# Side-chain changes in a minibinder for a putative pterin-4-alpha-carbinolamine dehydratase

The target, a putative pterin-4-alpha-carbinolamine dehydratase from Actinomycetes: MLSDDEVARALQDLTGWTGDARSISRTWTVKGFNGAVQLANVVAWAANRANHHPDIRIHDYKCVTVTSLTHDEGGTTEHDLALARRLNGILDA

The starting binder, 67 residues long: SLSREELIEKLAILKAIFYYLQNGGGEPNYEAARKFAEQLSEDELKELIEIMQNLVFNYIFDEDDDQ

Predicted structure:
């Protein structure tokens, strides 16, 4: 489990991600509901490849919020940061 | 069927298009998109291309759902 300071330093290089030692999250806003569903499919693909599965919330018809933590550690770990880096690698070019 | 190089190019292009659409313009980093794609296996490339094609398609052809 990472400290608040360790997470804060790691997030400096992770565009769009916020959080602390408890969890990290990012929200994407896309054009519409079908796009939000497809972005959730990108997240699912990345999560399965990493064998690390976040909470995925589609809300406000075109927003997707991904919240990641490591449940058996009770907070944010390198697994959560690795997933965030993967998602940014797919979606931020 | 596409070669591995063609799959890498296709995914990089899709990522660049999505970036452009999501950010309202700007200059996608095509080199970074290619480097990302080069790290994937052929099966991973095919899987992600399919999802990214749908994501881009919905972005282009969805109407704004502002209610």
């Amino acid at each position: 489990m990472l400290s608040d300071d360790e997470v804060a330093r790691a997030l400096q290089d992770l565009t769009g991600w916020t959080g602390d030692a408890r969890s990290i999250s990012r929200t994407w806003t896309v054009k519409g509901f079908n796009g939000a569903v497809q972005l959730a499919n990108v997240v699912a693909w990345a999560a399965n490849r990493a064998n690390h599965h976040p909470d995925i919330r589609i809300h406000d018809y075109k927003c997707v919020t991904v919240t990641s933590l490591t449940h058996d550690e009770g907070g944010t770990t390198e697994h959560d940061l690795a997933l965030a880096r993967r998602l940014n690698g797919i979606l931020d070019a | 069927s596409l070669s591995r190089e063609e799959l890498i190019e296709k995914l990089a292009i899709l990522k660049a298009i999505f970036y452009y659409l999501q950010n309202g313009g700007g200059e996608p980093n095509y080199e970074a998109a290619r480097k990302f794609a080069e790290q994937l296996s052929e099966d991973e490339l095919k899987e992600l291309i399919e999802i990214m094609q749908n994501l881009v398609f919905n972005y282009i052809f969805d109407e704004d759902d502002d209610q």

The site on the target includes a helical surface running from Phe33 to Arg49, the preceding Thr29 to Gly32, a loop bearing Tyr61 and Lys62, and the chain's end, Gly89 to Ala93. The binder's third helix lies along the helical surface, while its first and second helices meet the target's C-terminal end.

All structures and effects on binding here are computed, so they are plausible estimates rather than measurements. Each change is made to the best design so far and judged against it, and only an improvement is carried forward.

## E44L

Q: Evaluate E44L: better binder, worse binder, or equivalent?

A: A far worse binder, by prediction. Glu44, in the binder's third helix, rests against target Trp45 and Arg49 and forms a salt bridge with the arginine. With leucine, the binder cannot be placed reliably on the target. The missing charge pair is a likely cause.

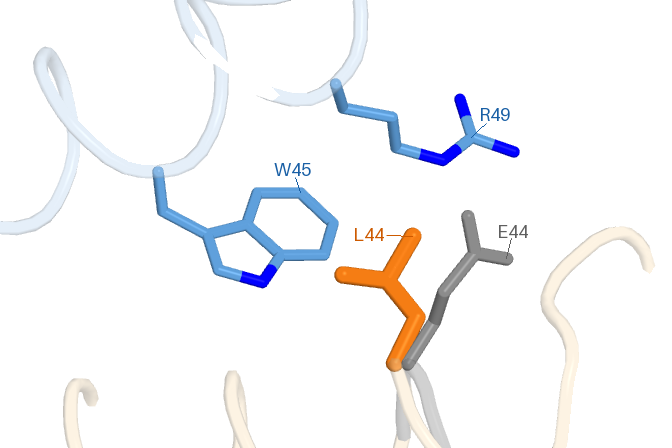
E44L is overlaid on the earlier design's pose, with the old side chain gray, the new one orange, and target Trp45 and Arg49 blue. Only one of the repeated predictions is pictured each time, with dashes for its possible hydrogen bonds; a bond that most other predictions lack is treated as absent in the text.

## D43E

Q: If D43E is adopted, is it worth keeping for binding purposes?

A: Not especially; predicted binding barely changes. Neither acidic side chain makes lasting contact with the target from this third-helix position, so the extra length probably has nothing to act on.

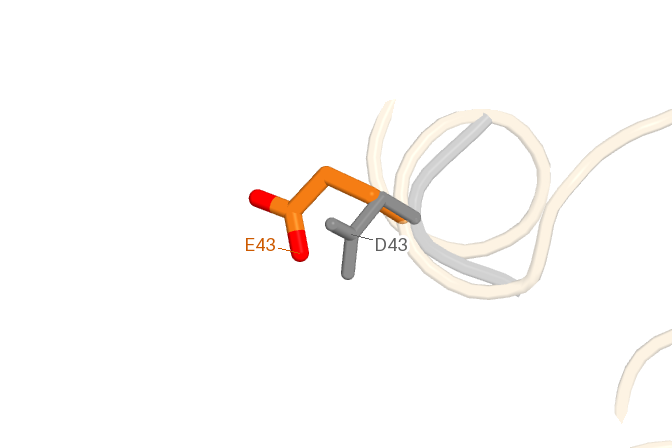
D43E is shown with no target residue near enough to draw.

## Q39S

Q: Can Q39S be regarded as beneficial for engagement of the target?

A: No, it is predicted to be inconsequential. Gln39, in the binder's second helix, has no consistent partner on the target, and neither does the shorter serine.

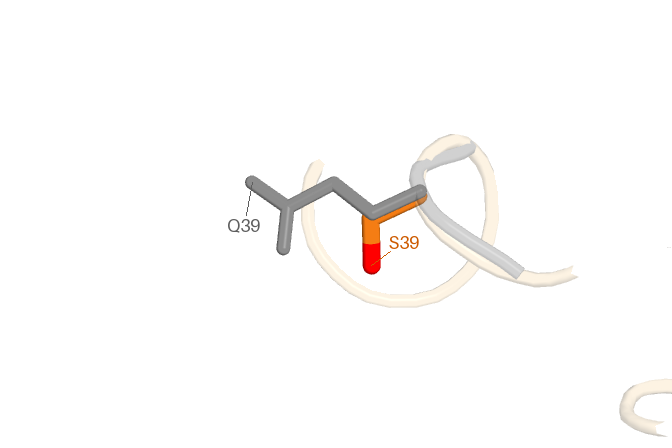
Q39S is shown with no target residue in range.

## Q67V

Q: Evaluate Q67V: better binder, worse binder, or equivalent?

A: Equivalent, as modelled. The binder's last residue only grazes target Tyr61, whether it is polar glutamine or nonpolar valine. A chain end so loosely engaged probably buries too little surface for that difference to matter.

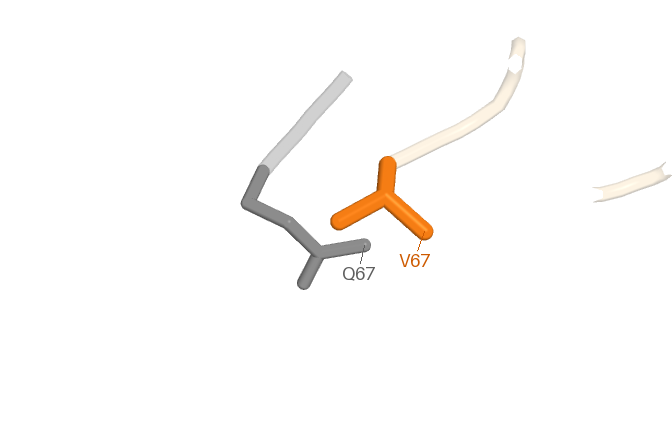
Q67V appears without any target residue close enough to include.

## F18Y

Q: Is F18Y worth keeping for binding purposes?

A: No, predicted binding declines sharply. Phe18, in the binder's first helix, lies against target Leu91, whereas tyrosine only brushes target Val30, Leu39 and Leu91. These side chains are all nonpolar, which suggests that the added hydroxyl is costly to bury and disturbs the ring's fit.

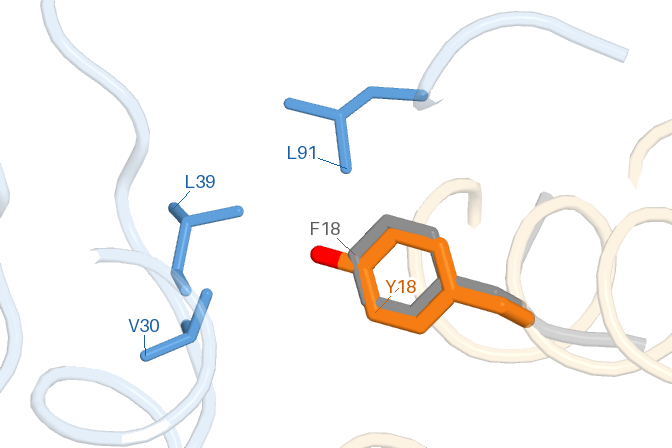
F18Y is shown with target Val30, Leu39 and Leu91.

## M52R

Q: Can M52R be regarded as beneficial for engaging the target?

A: No, it is predicted to be highly detrimental. Met52, in the binder's third helix, makes only light contact with target Val42 and Ile90, yet arginine leaves the binder without a dependable bound arrangement. A bulky, charged group probably cannot be accommodated beside these hydrophobic residues. Light contact does not mean that a position is free to vary.

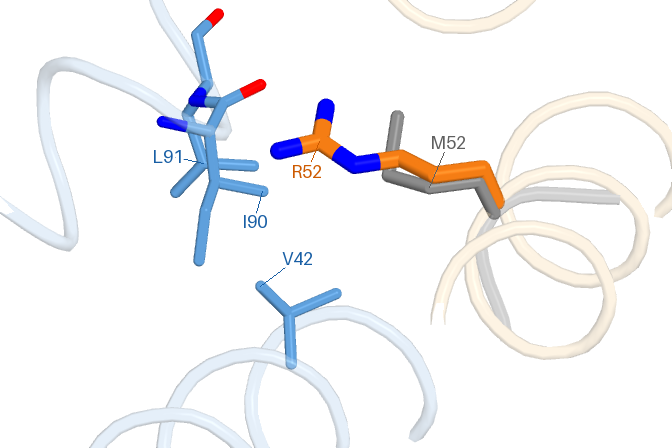
M52R is overlaid on the earlier design's pose beside target Val42, Ile90 and Leu91.

## A33V

Q: Evaluate A33V: better binder, worse binder, or equivalent?

A: A much worse binder in the prediction. Ala33, in the binder's second helix, just reaches target Ala93. Valine presses against that residue more fully, but binder Leu55 loses its contact with target Gly35. The branched side chain may act as a wedge, shifting how the binder sits.

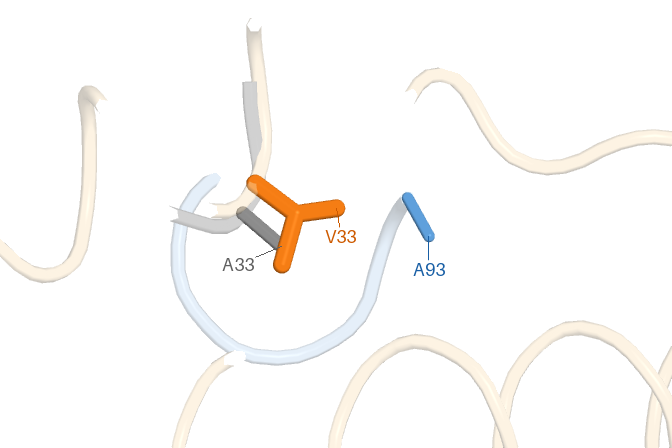
A33V is shown next to target Ala93.

## A16Y

Q: If A16Y is adopted, is it worth keeping for binding?

A: Not especially; computed binding hardly moves. Ala16, in the binder's first helix, skims target Ala93, while tyrosine finds no lasting contact despite its size. Binder Asn58 gains a hydrogen bond to the backbone of target Asn34, with no evident benefit.

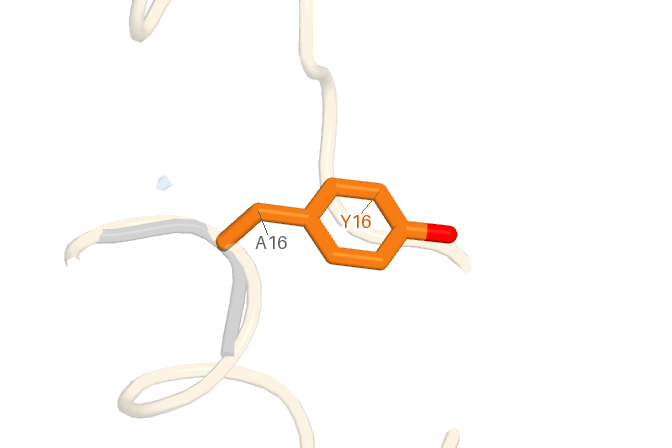
A16Y is shown with no target residue within drawing distance.

## I51Q

Q: Can I51Q be regarded as beneficial for engagement of the target?

A: No, it is expected to be detrimental. Ile51, in the binder's third helix, nestles against target Asn41, Val42 and Trp45. Glutamine trades that packing for hydrogen bonding to target Gln38. Elsewhere, binder Asp65 gains a hydrogen bond to target Tyr61, and binder Leu55 parts from target Gly35. The new polar contacts apparently cannot make up for the lost nonpolar packing.

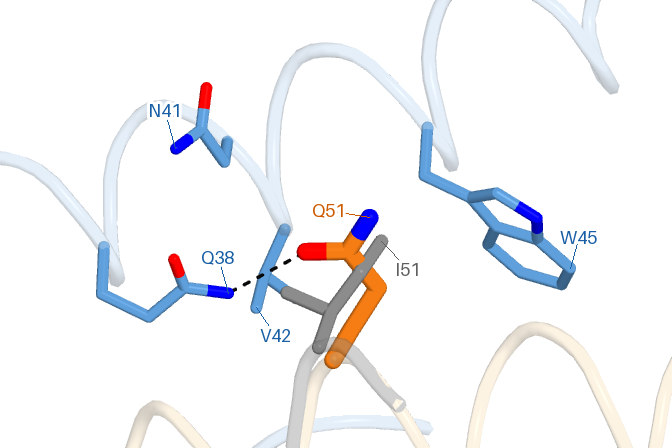
I51Q is shown among target Gln38, Asn41, Val42 and Trp45.

## F36W

Q: Evaluate F36W: better binder, worse binder, or equivalent?

A: A worse binder, as computed. Either ring at this second-helix position lies against target Gly89 and Ile90. With tryptophan, binder Asn58 gains contact with target Gln38, but binder Ile51 and Leu55 lose target Asn41 and Gly35, respectively. The larger ring may nudge the third helix out of place.

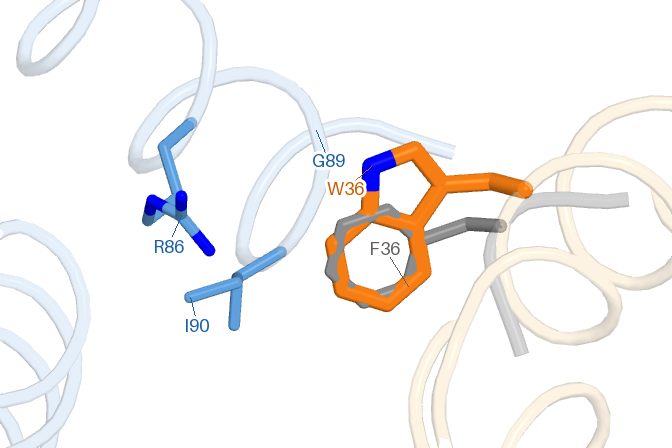
F36W is shown with target Arg86, Gly89 and Ile90.

## E63D

Q: Is E63D worth adopting for the sake of binding?

A: Not especially; modelled binding is about the same. Glu63, in the binder's tail, has a glancing contact with target Lys31 that the shorter aspartate does not maintain. Despite the opposite charges, that encounter seems to contribute little.

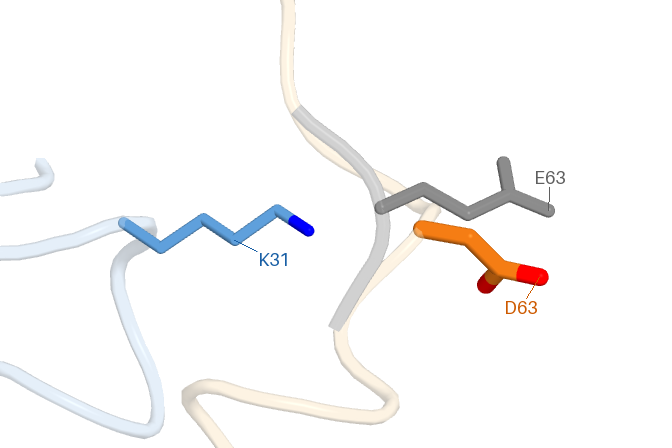
E63D is shown near target Lys31.

## E44R

Q: Can E44R be considered beneficial for engaging the target?

A: No, it is predicted to be severely detrimental. Binder Glu44 lies against target Trp45 and pairs with target Arg49, while the arginine design yields no trustworthy placement. Like charges may repel here, but since neutral leucine also fares badly, the simplest inference is that the salt bridge itself matters.

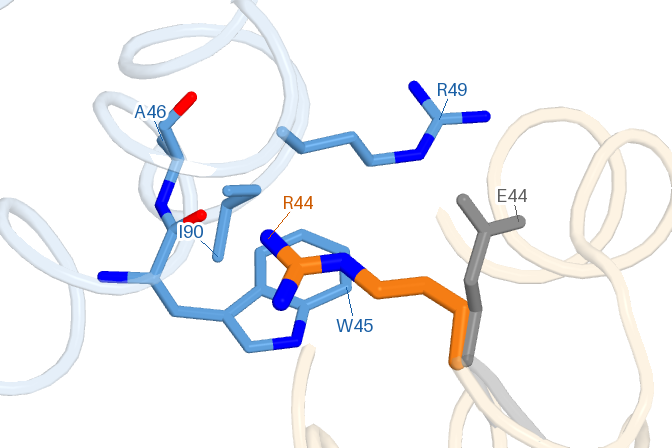
E44R is overlaid on the earlier design's pose with target Trp45, Ala46, Arg49 and Ile90.

## D65E

Q: Evaluate D65E: better binder, worse binder, or equivalent?

A: Equivalent, by prediction. Either residue at this tail position leans on target Tyr61 and hydrogen-bonds to it through the binder's backbone, an interaction that need not depend on side-chain length. A salt bridge appears between binder Asp64 and target Lys62 but brings no clear gain, perhaps because water competes for these charges.

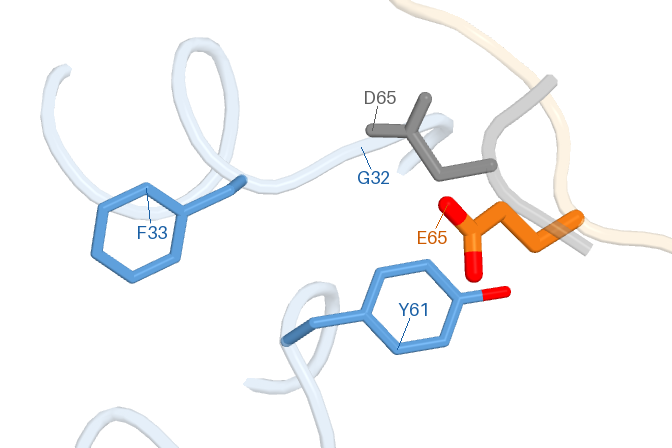
D65E is shown with target Gly32, Phe33 and Tyr61.

## N58A

Q: If N58A is adopted, is it worth keeping for binding purposes?

A: Yes, predicted binding improves, and this becomes the best design so far. Asn58, in the binder's third helix, sits against target Asn34. Alanine keeps that contact, and neighbouring binder Tyr59 gains backbone-mediated hydrogen bonding with target Lys31. Alanine is small and favors helices, so it may steady this turn and let it settle closer to the target's loop.

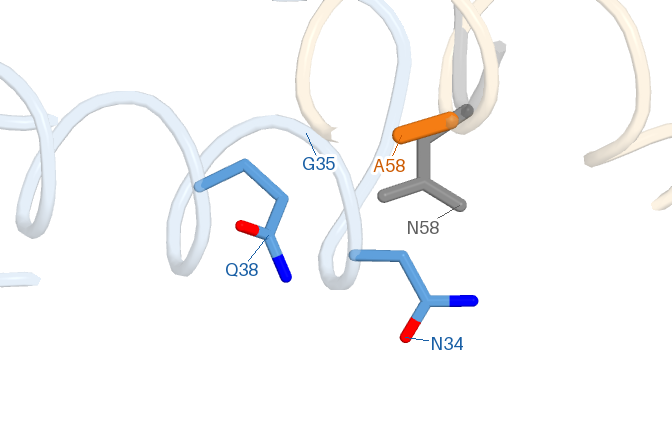
N58A is shown beside target Asn34, Gly35 and Gln38.

## Q22N

Q: With N58A in place, can Q22N be regarded as beneficial for engagement?

A: No, it is detrimental in the prediction. Gln22, in the binder's first helix, hydrogen-bonds to the backbone of target Thr29, whereas asparagine merely grazes target Thr29 and Val30. The same amide on a side chain one carbon shorter probably cannot reach. A new salt bridge between binder Glu47 and target Arg49 does not compensate.

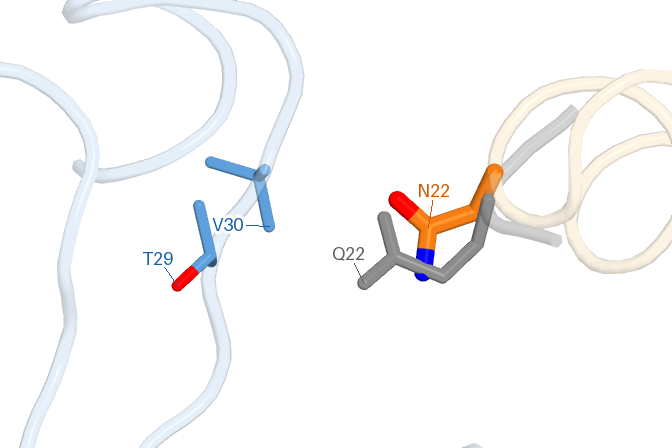
Q22N is shown with target Thr29 and Val30.

## I51L

Q: Evaluate I51L: better binder, worse binder, or equivalent?

A: A better binder, as modelled, so I51L joins N58A in the best design so far. Leucine keeps isoleucine's packing against target Asn41 and Trp45 but not Val42. Farther along, the backbone of binder Ile60 gains a hydrogen bond to target Lys31, while binder Asp62 settles against that lysine and hydrogen-bonds to the backbone of target Gly32. Binder Tyr59 gives up its bond to the lysine's backbone.

Unlike glutamine, leucine keeps this position hydrophobic. Its different branching may let the end of the helix sit better against the target's loop.

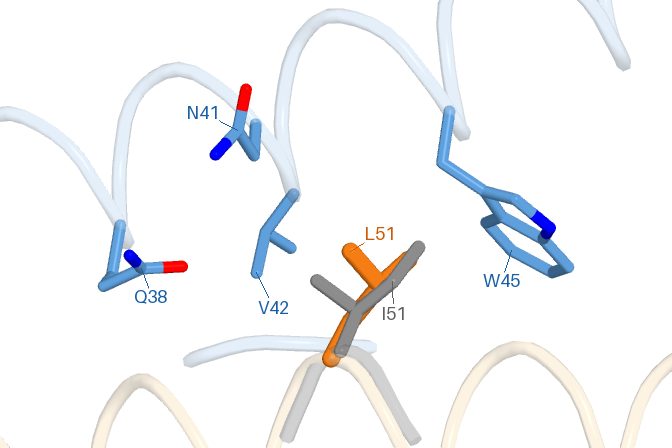
I51L is shown among target Gln38, Asn41, Val42 and Trp45.

## K15I

Q: If K15I is added to N58A+I51L, is it worth keeping for binding?

A: Not especially; expected binding barely changes. Lys15, in the binder's first helix, hydrogen-bonds to the backbone of target Gly89 and Ile90, while isoleucine rests against target Ile90 instead. Binder Tyr19, Leu40 and Met52 gain packing with target Asp92, Trp45 and Val42, respectively. In exchange, binder Leu51 loses target Asn41, binder Leu55 loses target Gly35, and binder Ile60 loses its bond to target Lys31. Gains and losses appear to cancel.

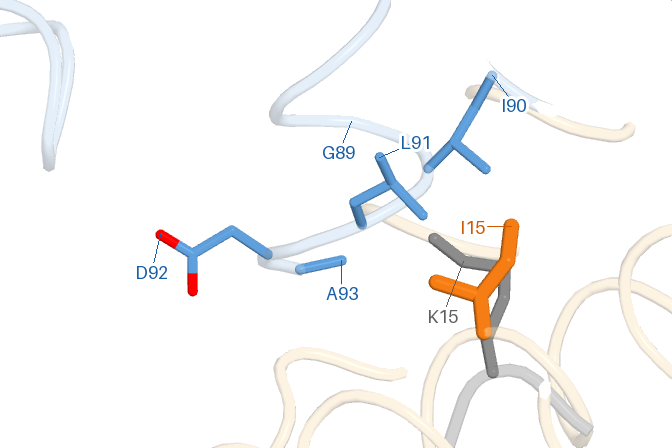
K15I is shown with target Gly89, Ile90, Leu91, Asp92 and Ala93.

## F36T

Q: Can F36T be regarded as beneficial for engagement of the target?

A: No, it is predicted to be detrimental. Binder Phe36 covers target Gly89 and Ile90, but threonine scarcely reaches the glycine. Binder Lys15 now leans on target Ile90 without bonding to its backbone, and binder Asp62 loses its hydrogen bond to the backbone of target Asn34. Together with F36W, this suggests that phenylalanine matches the available space, with threonine too small and tryptophan too large.

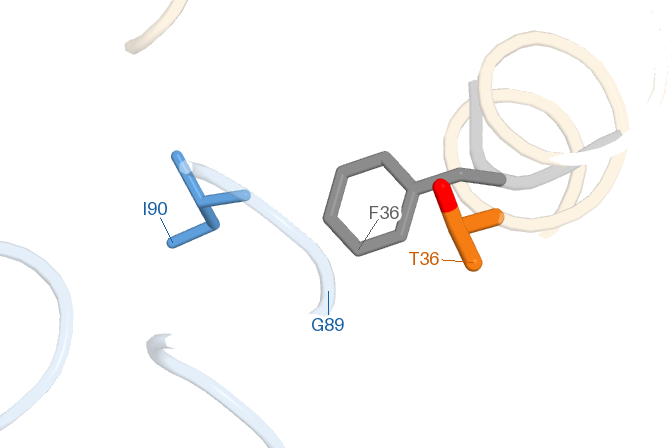
F36T is shown beside target Gly89 and Ile90.

## N58A+I51L

The best design overall carries N58A+I51L. It is predicted to bind far better than the starting design, and its interface is modelled with confidence.

Its sequence: SLSREELIEKLAILKAIFYYLQNGGGEPNYEAARKFAEQLSEDELKELIELMQNLVFAYIFDEDDDQ

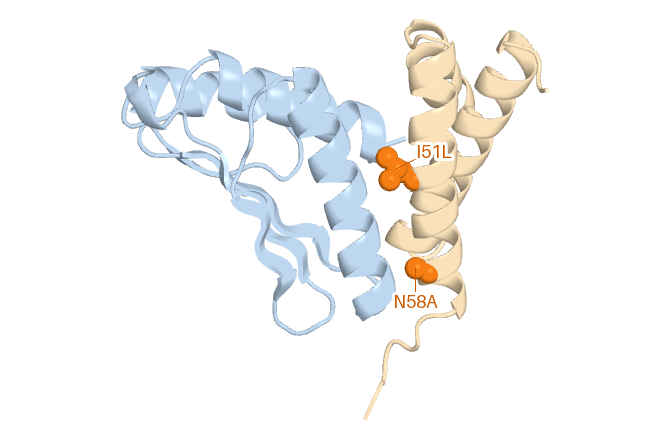
The whole final complex shows the target in pale blue and the binder in pale orange, with the side chains changed by N58A+I51L as orange spheres.

## What this target wants from a binder

Along the binder's third helix, the predictions favor a hydrophobic face with an acidic anchor. Binder Glu44 pairs with target Arg49, binder Glu47 hydrogen-bonds to target Trp45, and binder Leu48, Leu51 and Leu55 cover the target's helical surface. Leucine does best of the residues tried at binder position 51, and alanine outdoes asparagine at 58, apparently by helping binder Tyr59, Ile60 and Asp62 engage the loop around target Lys31.

Near the target's C-terminal end, the predictions favor a close nonpolar fit: phenylalanine at binder positions 18 and 36, a small alanine at 33, and methionine at 52. Binder position 22 appears to need glutamine's reach to the backbone of target Thr29, while position 15 accepts either lysine's hydrogen bonding or isoleucine's packing. The changes tried at binder positions 16, 39, 43, 63, 65 and 67 make little difference.

In the binder, the predictions argue against removing or reversing the charge at 44, putting polar or charged groups at 18, 51 or 52, adding bulk at 33 or 36, and shortening the side chain at 22 or 36.